# Fitting an antibody to a Ner winged helix-turn-helix protein

How does an antibody grip a surface that mixes positive charges, polar groups and aromatic rings? Covering the rings can pay, but any charge or hydrogen-bonding group taken out of water needs a new partner. That is the problem posed by our target, a Ner winged helix-turn-helix DNA-binding domain-containing protein from Pseudomonadota.

Target: MTMKQDWHRADIIAAIKKSGSSLAALSRENGLSSSTLANALYRHWPKGEQIIAAKIKTPAKEIWPSRYGE

Starting antibody Fv: VH: EVQLVQSGAEVKKPGESLKISCKGSGYNFANVFIGWVRQMPGKGLEWMGDIMPADSFITYSEKFKVQVTISADKSISTAYLQWSSLKASDTAMYYCARNSVGPSGFVENYLEYWGQGTLVTVSS VL: DIVMTQTPLSLSVTPGQPASISCRSSQSLLDPYYPDELHWYLQKPGQSPQLLIYKASNRASGVPDRFSGSGSGTDFTLKISRVEAEDVGVYYCSQTYEIPPTFGQGTKVEIK

All structures and outcomes here are computed predictions, and real binding may differ. Antibody residues are marked HC (heavy chain) or LC (light chain), unmarked residues are the target's, and numbering is sequential along each chain. Each candidate is built from and compared with the parent, the best design so far, which only a predicted gain replaces.

## 1. HC D50Y

HC Asp50, in CDR-H2, forms a salt bridge with Arg43. Can an aromatic ring do that job?

Result: The predicted loss is large, and no reliable binding arrangement emerges. Tyrosine probably deprives Arg43 of its countercharge while crowding it.

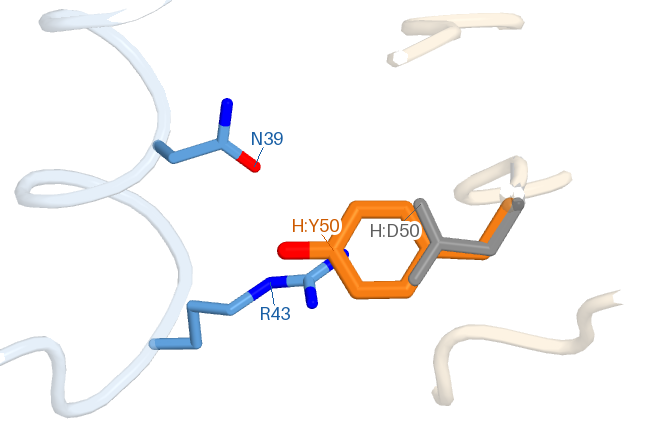
HC D50Y laid onto the parent's pose, with the old side chain gray, the new one orange, and target Asn39 and Arg43 blue. In every panel, a dashed line is a polar contact in that particular model; the discussion ignores those that don't recur across predictions.

## 2. LC Y33D

LC Tyr33, in CDR-L1, rests against Lys61 and Tyr68. What does an acid do here?

Result: Predicted binding holds steady. Aspartate pairs with Lys61 and still touches Tyr68, so the salt bridge may simply offset the missing ring.

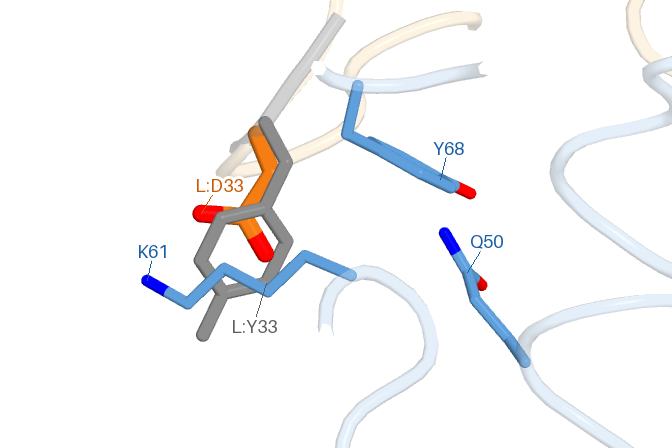
LC Y33D beside Gln50, Lys61 and Tyr68.

## 3. HC V32S and HC F106Y

HC Val32, in CDR-H1, has no consistent target contact, while HC Phe106, in CDR-H3, lies against His44 and Arg67. What if both positions carry hydroxyls?

Result: Little change is predicted. The serine stays clear of the target, and the tyrosine adds contact with Ser66. This candidate alone cannot separate their effects.

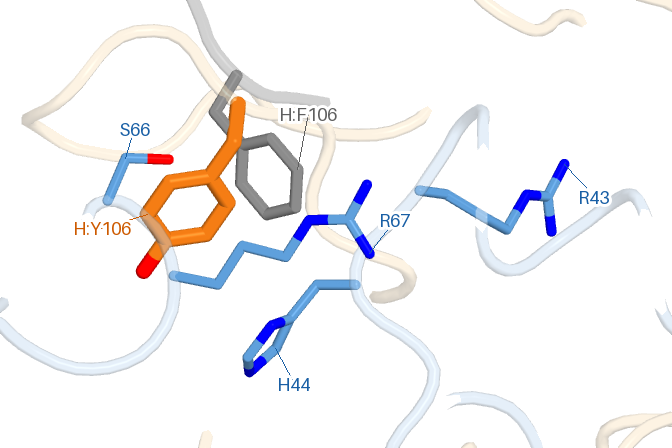
HC F106Y among Arg43, His44, Ser66 and Arg67.

## 4. HC T59I

HC Thr59, in CDR-H2, hydrogen-bonds to Asn39. Will similarly branched isoleucine serve?

Result: The mutation is predicted to diminish binding sharply, leaving the complex uncertain. Isoleucine has no hydroxyl, so Asn39 likely loses a polar partner.

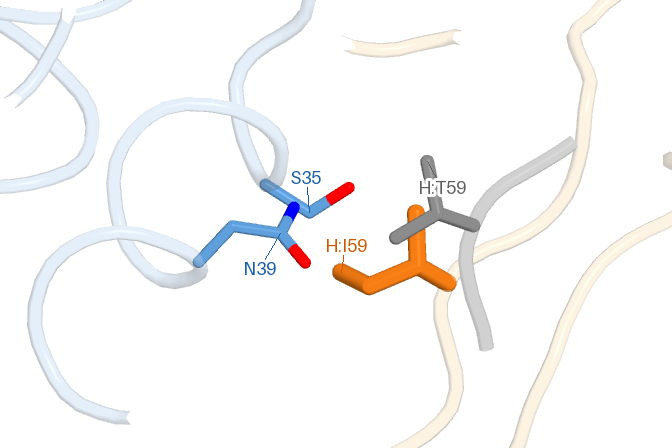
HC T59I near Ser35 and Asn39.

## 5. HC V107Y and LC Y33H

HC Val107, in CDR-H3, touches Arg43 and shares a backbone hydrogen bond with His44. LC Tyr33 meets Lys61 and Tyr68. How do tyrosine and histidine, respectively, compare?

Result: Predicted binding is about the same. HC Tyr107 keeps valine's contacts, while LC His33 only grazes Tyr68. New contacts may compensate: HC Asn109 meets Arg43, and LC Tyr97 bonds to Lys47, backbone to backbone.

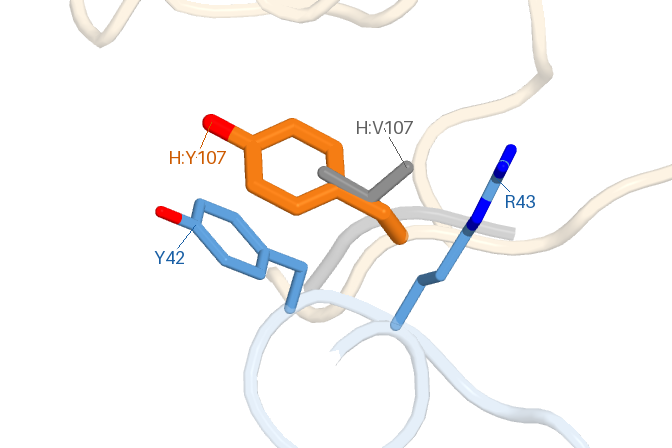
HC V107Y beside Tyr42 and Arg43.

## 6. HC F33E

HC Phe33, in CDR-H1, presses against Tyr42 and Arg43. Does the arginine prefer a glutamate neighbor?

Result: A large loss is predicted, with no dependable placement of the antibody. The ring probably supplies a broad packing surface that charge cannot replace.

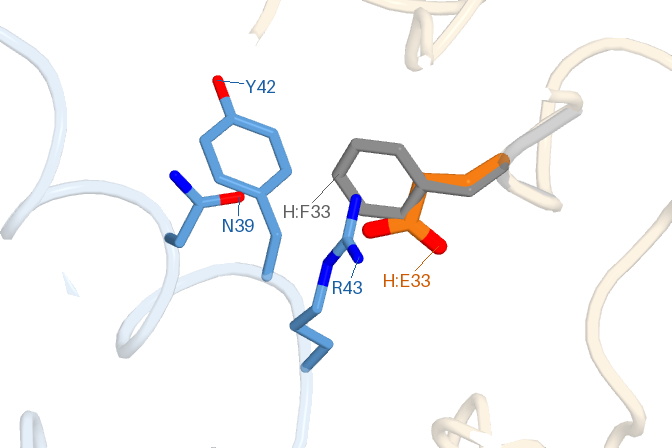
HC F33E laid onto the parent's pose, near Asn39, Tyr42 and Arg43.

## 7. LC I99L

LC Ile99, in CDR-L3, nestles against Thr36, Asn39 and Trp45. Does moving its branch point matter?

Result: The prediction barely moves. Leucine keeps the same partners, and HC Asn109 gains contact with Arg43. The exact shape seems unimportant.

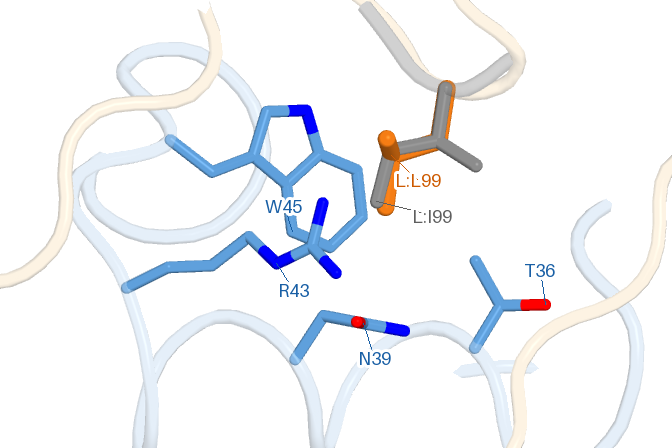
LC I99L among Thr36, Asn39, Arg43 and Trp45.

## 8. LC I99W

What if that same isoleucine, against Thr36, Asn39 and Trp45, becomes a bulky tryptophan?

Result: Neither gain nor loss is predicted. Tryptophan touches Arg43 and Trp45, and HC Thr59 gains a hydrogen bond to Arg43. LC Glu37 loses its packing with Pro46, as does LC Tyr97 with Lys47, so the changes may cancel.

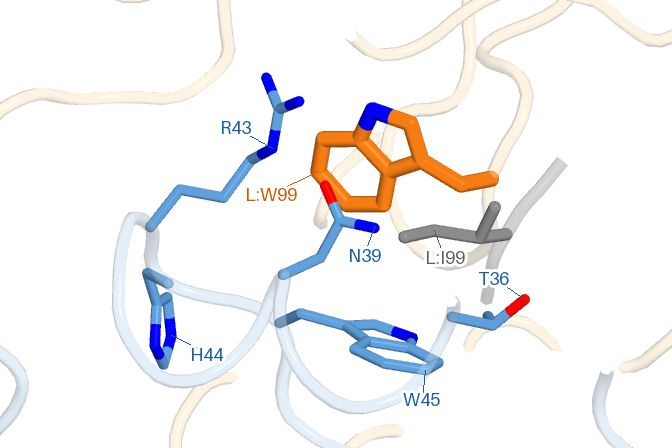
LC I99W among Thr36, Asn39, Arg43, His44 and Trp45.

## 9. LC T96L

LC Thr96, in CDR-L3, just brushes Trp45 and Pro46. What does a longer, nonpolar side chain do?

Result: Predicted binding stays level. Leucine merely skims Trp45, and is probably too peripheral to matter.

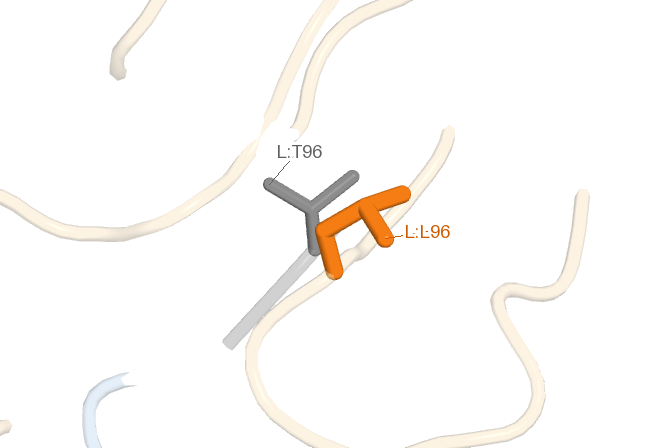
LC T96L, with no target residue close enough to draw.

## 10. HC F57N and LC Y97E

HC Phe57, in CDR-H2, covers Ala38, Asn39 and Tyr42 on a target helix. LC Tyr97, in CDR-L3, touches Pro46 and Lys47 and hydrogen-bonds through its backbone to Trp45. Can polar side chains replace both rings?

Result: Together they are predicted to diminish binding greatly, and the binding geometry becomes uncertain. Lost aromatic packing is a plausible cause, though neither mutation can be singled out.

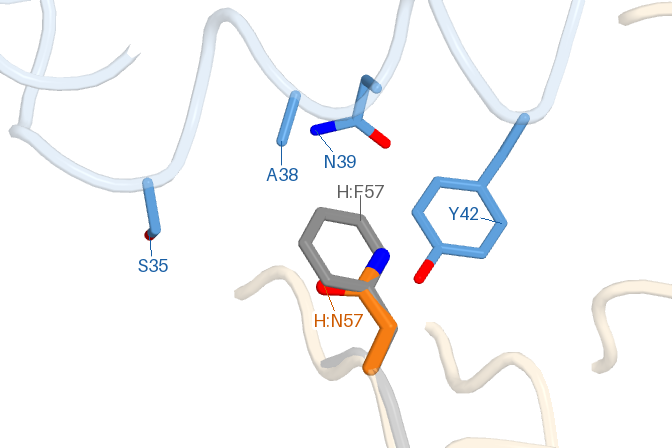
HC F57N laid onto the parent's pose, near Ser35, Ala38, Asn39 and Tyr42.

## 11. HC F57H

Now change only HC Phe57, over Ala38, Asn39 and Tyr42. Is histidine's ring equivalent?

Result: This is a predicted loss, without a trustworthy model of the complex. The helix apparently prefers a larger, less polar ring.

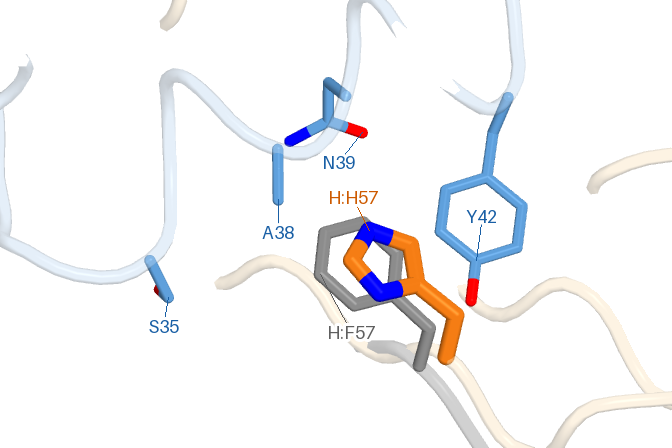
HC F57H near Ser35, Ala38, Asn39 and Tyr42.

## 12. HC F106Y

Return to HC Phe106, against His44 and Arg67. What does tyrosine do on its own?

Result: It is predicted to boost binding, and this candidate becomes the parent. Tyrosine keeps those contacts and reaches Ser66, perhaps suiting this polar patch better. By inference, HC V32S masks the benefit in candidate 3, though the contacts do not show how.

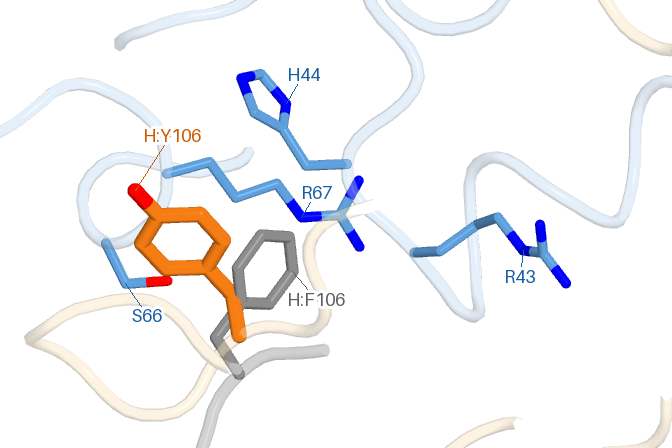
HC F106Y beside Arg43, His44, Ser66 and Arg67.

## 13. HC Y106H

HC Tyr106 now spans His44, Ser66 and Arg67. How does histidine fare there?

Result: Predicted binding is comparable, so tyrosine stays. Histidine gives up His44, keeps Arg67 and hydrogen-bonds to the Ser66 backbone. HC Ser104 also bonds to that backbone, and HC Asn109 meets Arg43, plausibly balancing the lost packing.

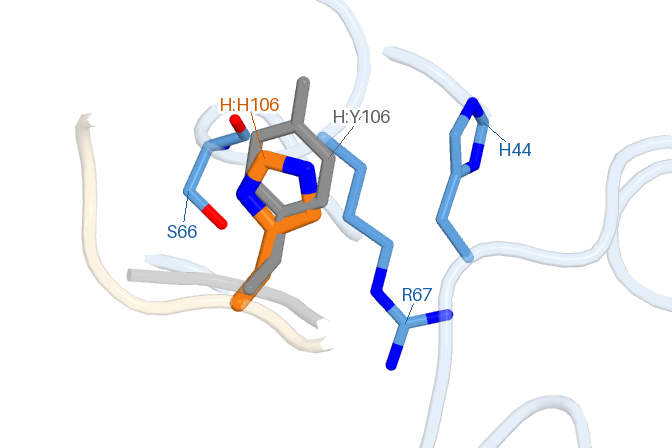
HC Y106H beside His44, Ser66 and Arg67.

## 14. HC D55A and HC N99D

HC Asp55, in CDR-H2, forms a salt bridge with Arg9 and touches Tyr42. HC Asn99, in CDR-H3, hardly reaches Arg43. What if the negative charge moves between these positions?

Result: No appreciable change is predicted. HC Ala55 keeps only Tyr42, while HC Asp99 pairs with Arg43. One salt bridge may be standing in for the other.

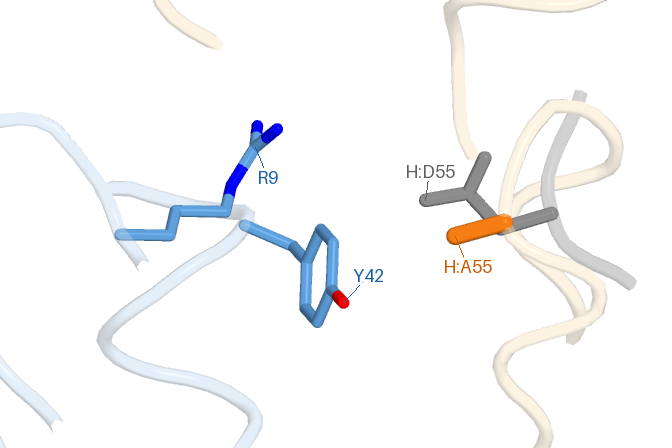
HC D55A near Arg9 and Tyr42.

## 15. HC V107I and LC P32K

HC Val107 contacts Arg43 and the His44 backbone, while LC Pro32, in CDR-L1, grazes Gln50. What follows from isoleucine at the first position and lysine at the second?

Result: The pair brings a predicted gain, and both mutations enter the parent. Isoleucine keeps valine's contacts, and lysine makes no lasting ones. The contacts do not explain the gain, and neither mutation can take sole credit.

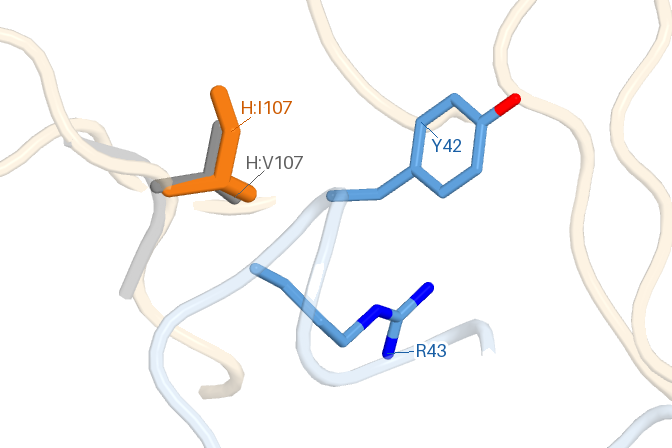
HC V107I beside Tyr42 and Arg43.

## 16. LC D31L

In the current parent, LC Asp31, in CDR-L1, only brushes Pro46. What happens when its charge gives way to a hydrocarbon?

Result: Leucine is predicted to boost binding and is carried forward. It settles against Pro46 and Lys47, probably matching the proline ring and lysine's nonpolar stem. Hydrogen bonds appear from HC Ser104 to the Ser66 backbone and from the LC Lys32 backbone to Gln50. Meanwhile, Tyr42 loses its contact with HC Met52 and its hydrogen bond with HC Asp55.

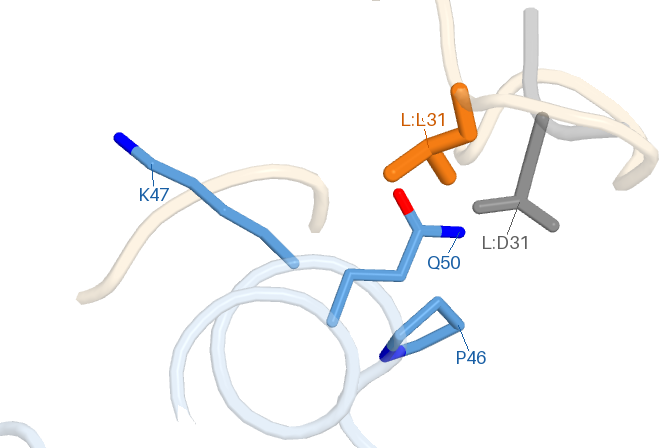
LC D31L beside Pro46, Lys47 and Gln50.

## 17. LC E37Q

LC Glu37, also in CDR-L1, leans on Pro46. Does neutralizing it matter?

Result: Predicted binding is essentially unchanged, and glutamate stays. Glutamine makes no consistent target contact, while HC Asn109 gains one with Arg43. This position seems to contribute little.

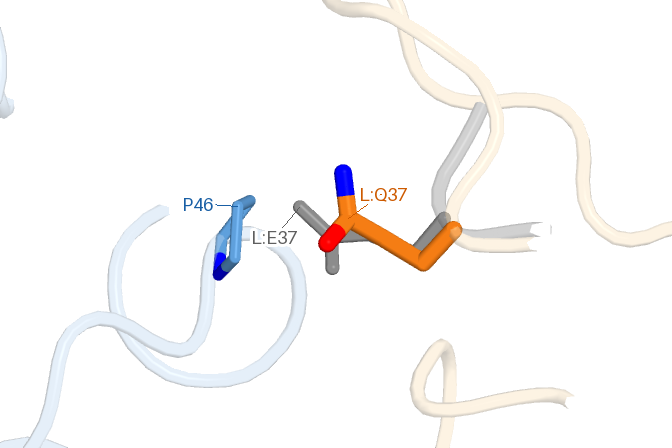
LC E37Q near Pro46.

## What does this target want?

The best design is candidate 16, which carries HC F106Y, HC V107I, LC D31L and LC P32K. It shows a large predicted gain over the start, with a confidently modelled interface.

Final antibody Fv: VH: EVQLVQSGAEVKKPGESLKISCKGSGYNFANVFIGWVRQMPGKGLEWMGDIMPADSFITYSEKFKVQVTISADKSISTAYLQWSSLKASDTAMYYCARNSVGPSGYIENYLEYWGQGTLVTVSS VL: DIVMTQTPLSLSVTPGQPASISCRSSQSLLLKYYPDELHWYLQKPGQSPQLLIYKASNRASGVPDRFSGSGSGTDFTLKISRVEAEDVGVYYCSQTYEIPPTFGQGTKVEIK

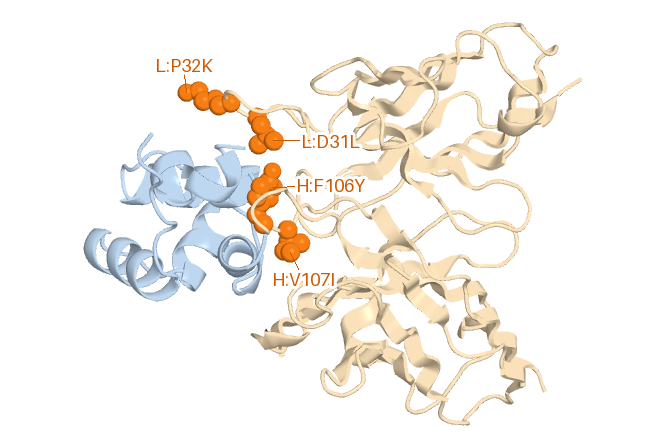
The final complex, with the target pale blue, the antibody pale orange and side chains that differ from the start as orange spheres.

Around Asn39, Tyr42 and Arg43, the predictions favor specific chemistry: nonpolar aromatic rings at HC 33 and HC 57, an acid at HC 50 and a small hydrogen-bonding side chain at HC 59. Farther out, they favor a polar ring, tyrosine or histidine, at HC 106, and leucine at LC 31 against Pro46 and Lys47. HC Ile107 and LC Lys32 are supported only as a pair. LC 33, 37, 96 and 99 tolerate the substitutions tried.

What should a designer avoid? The predictions argue against making HC Phe33 or HC Phe57 polar, even to place an acid beside an arginine, and against replacing HC Asp50 or HC Thr59 with bulkier, less polar residues.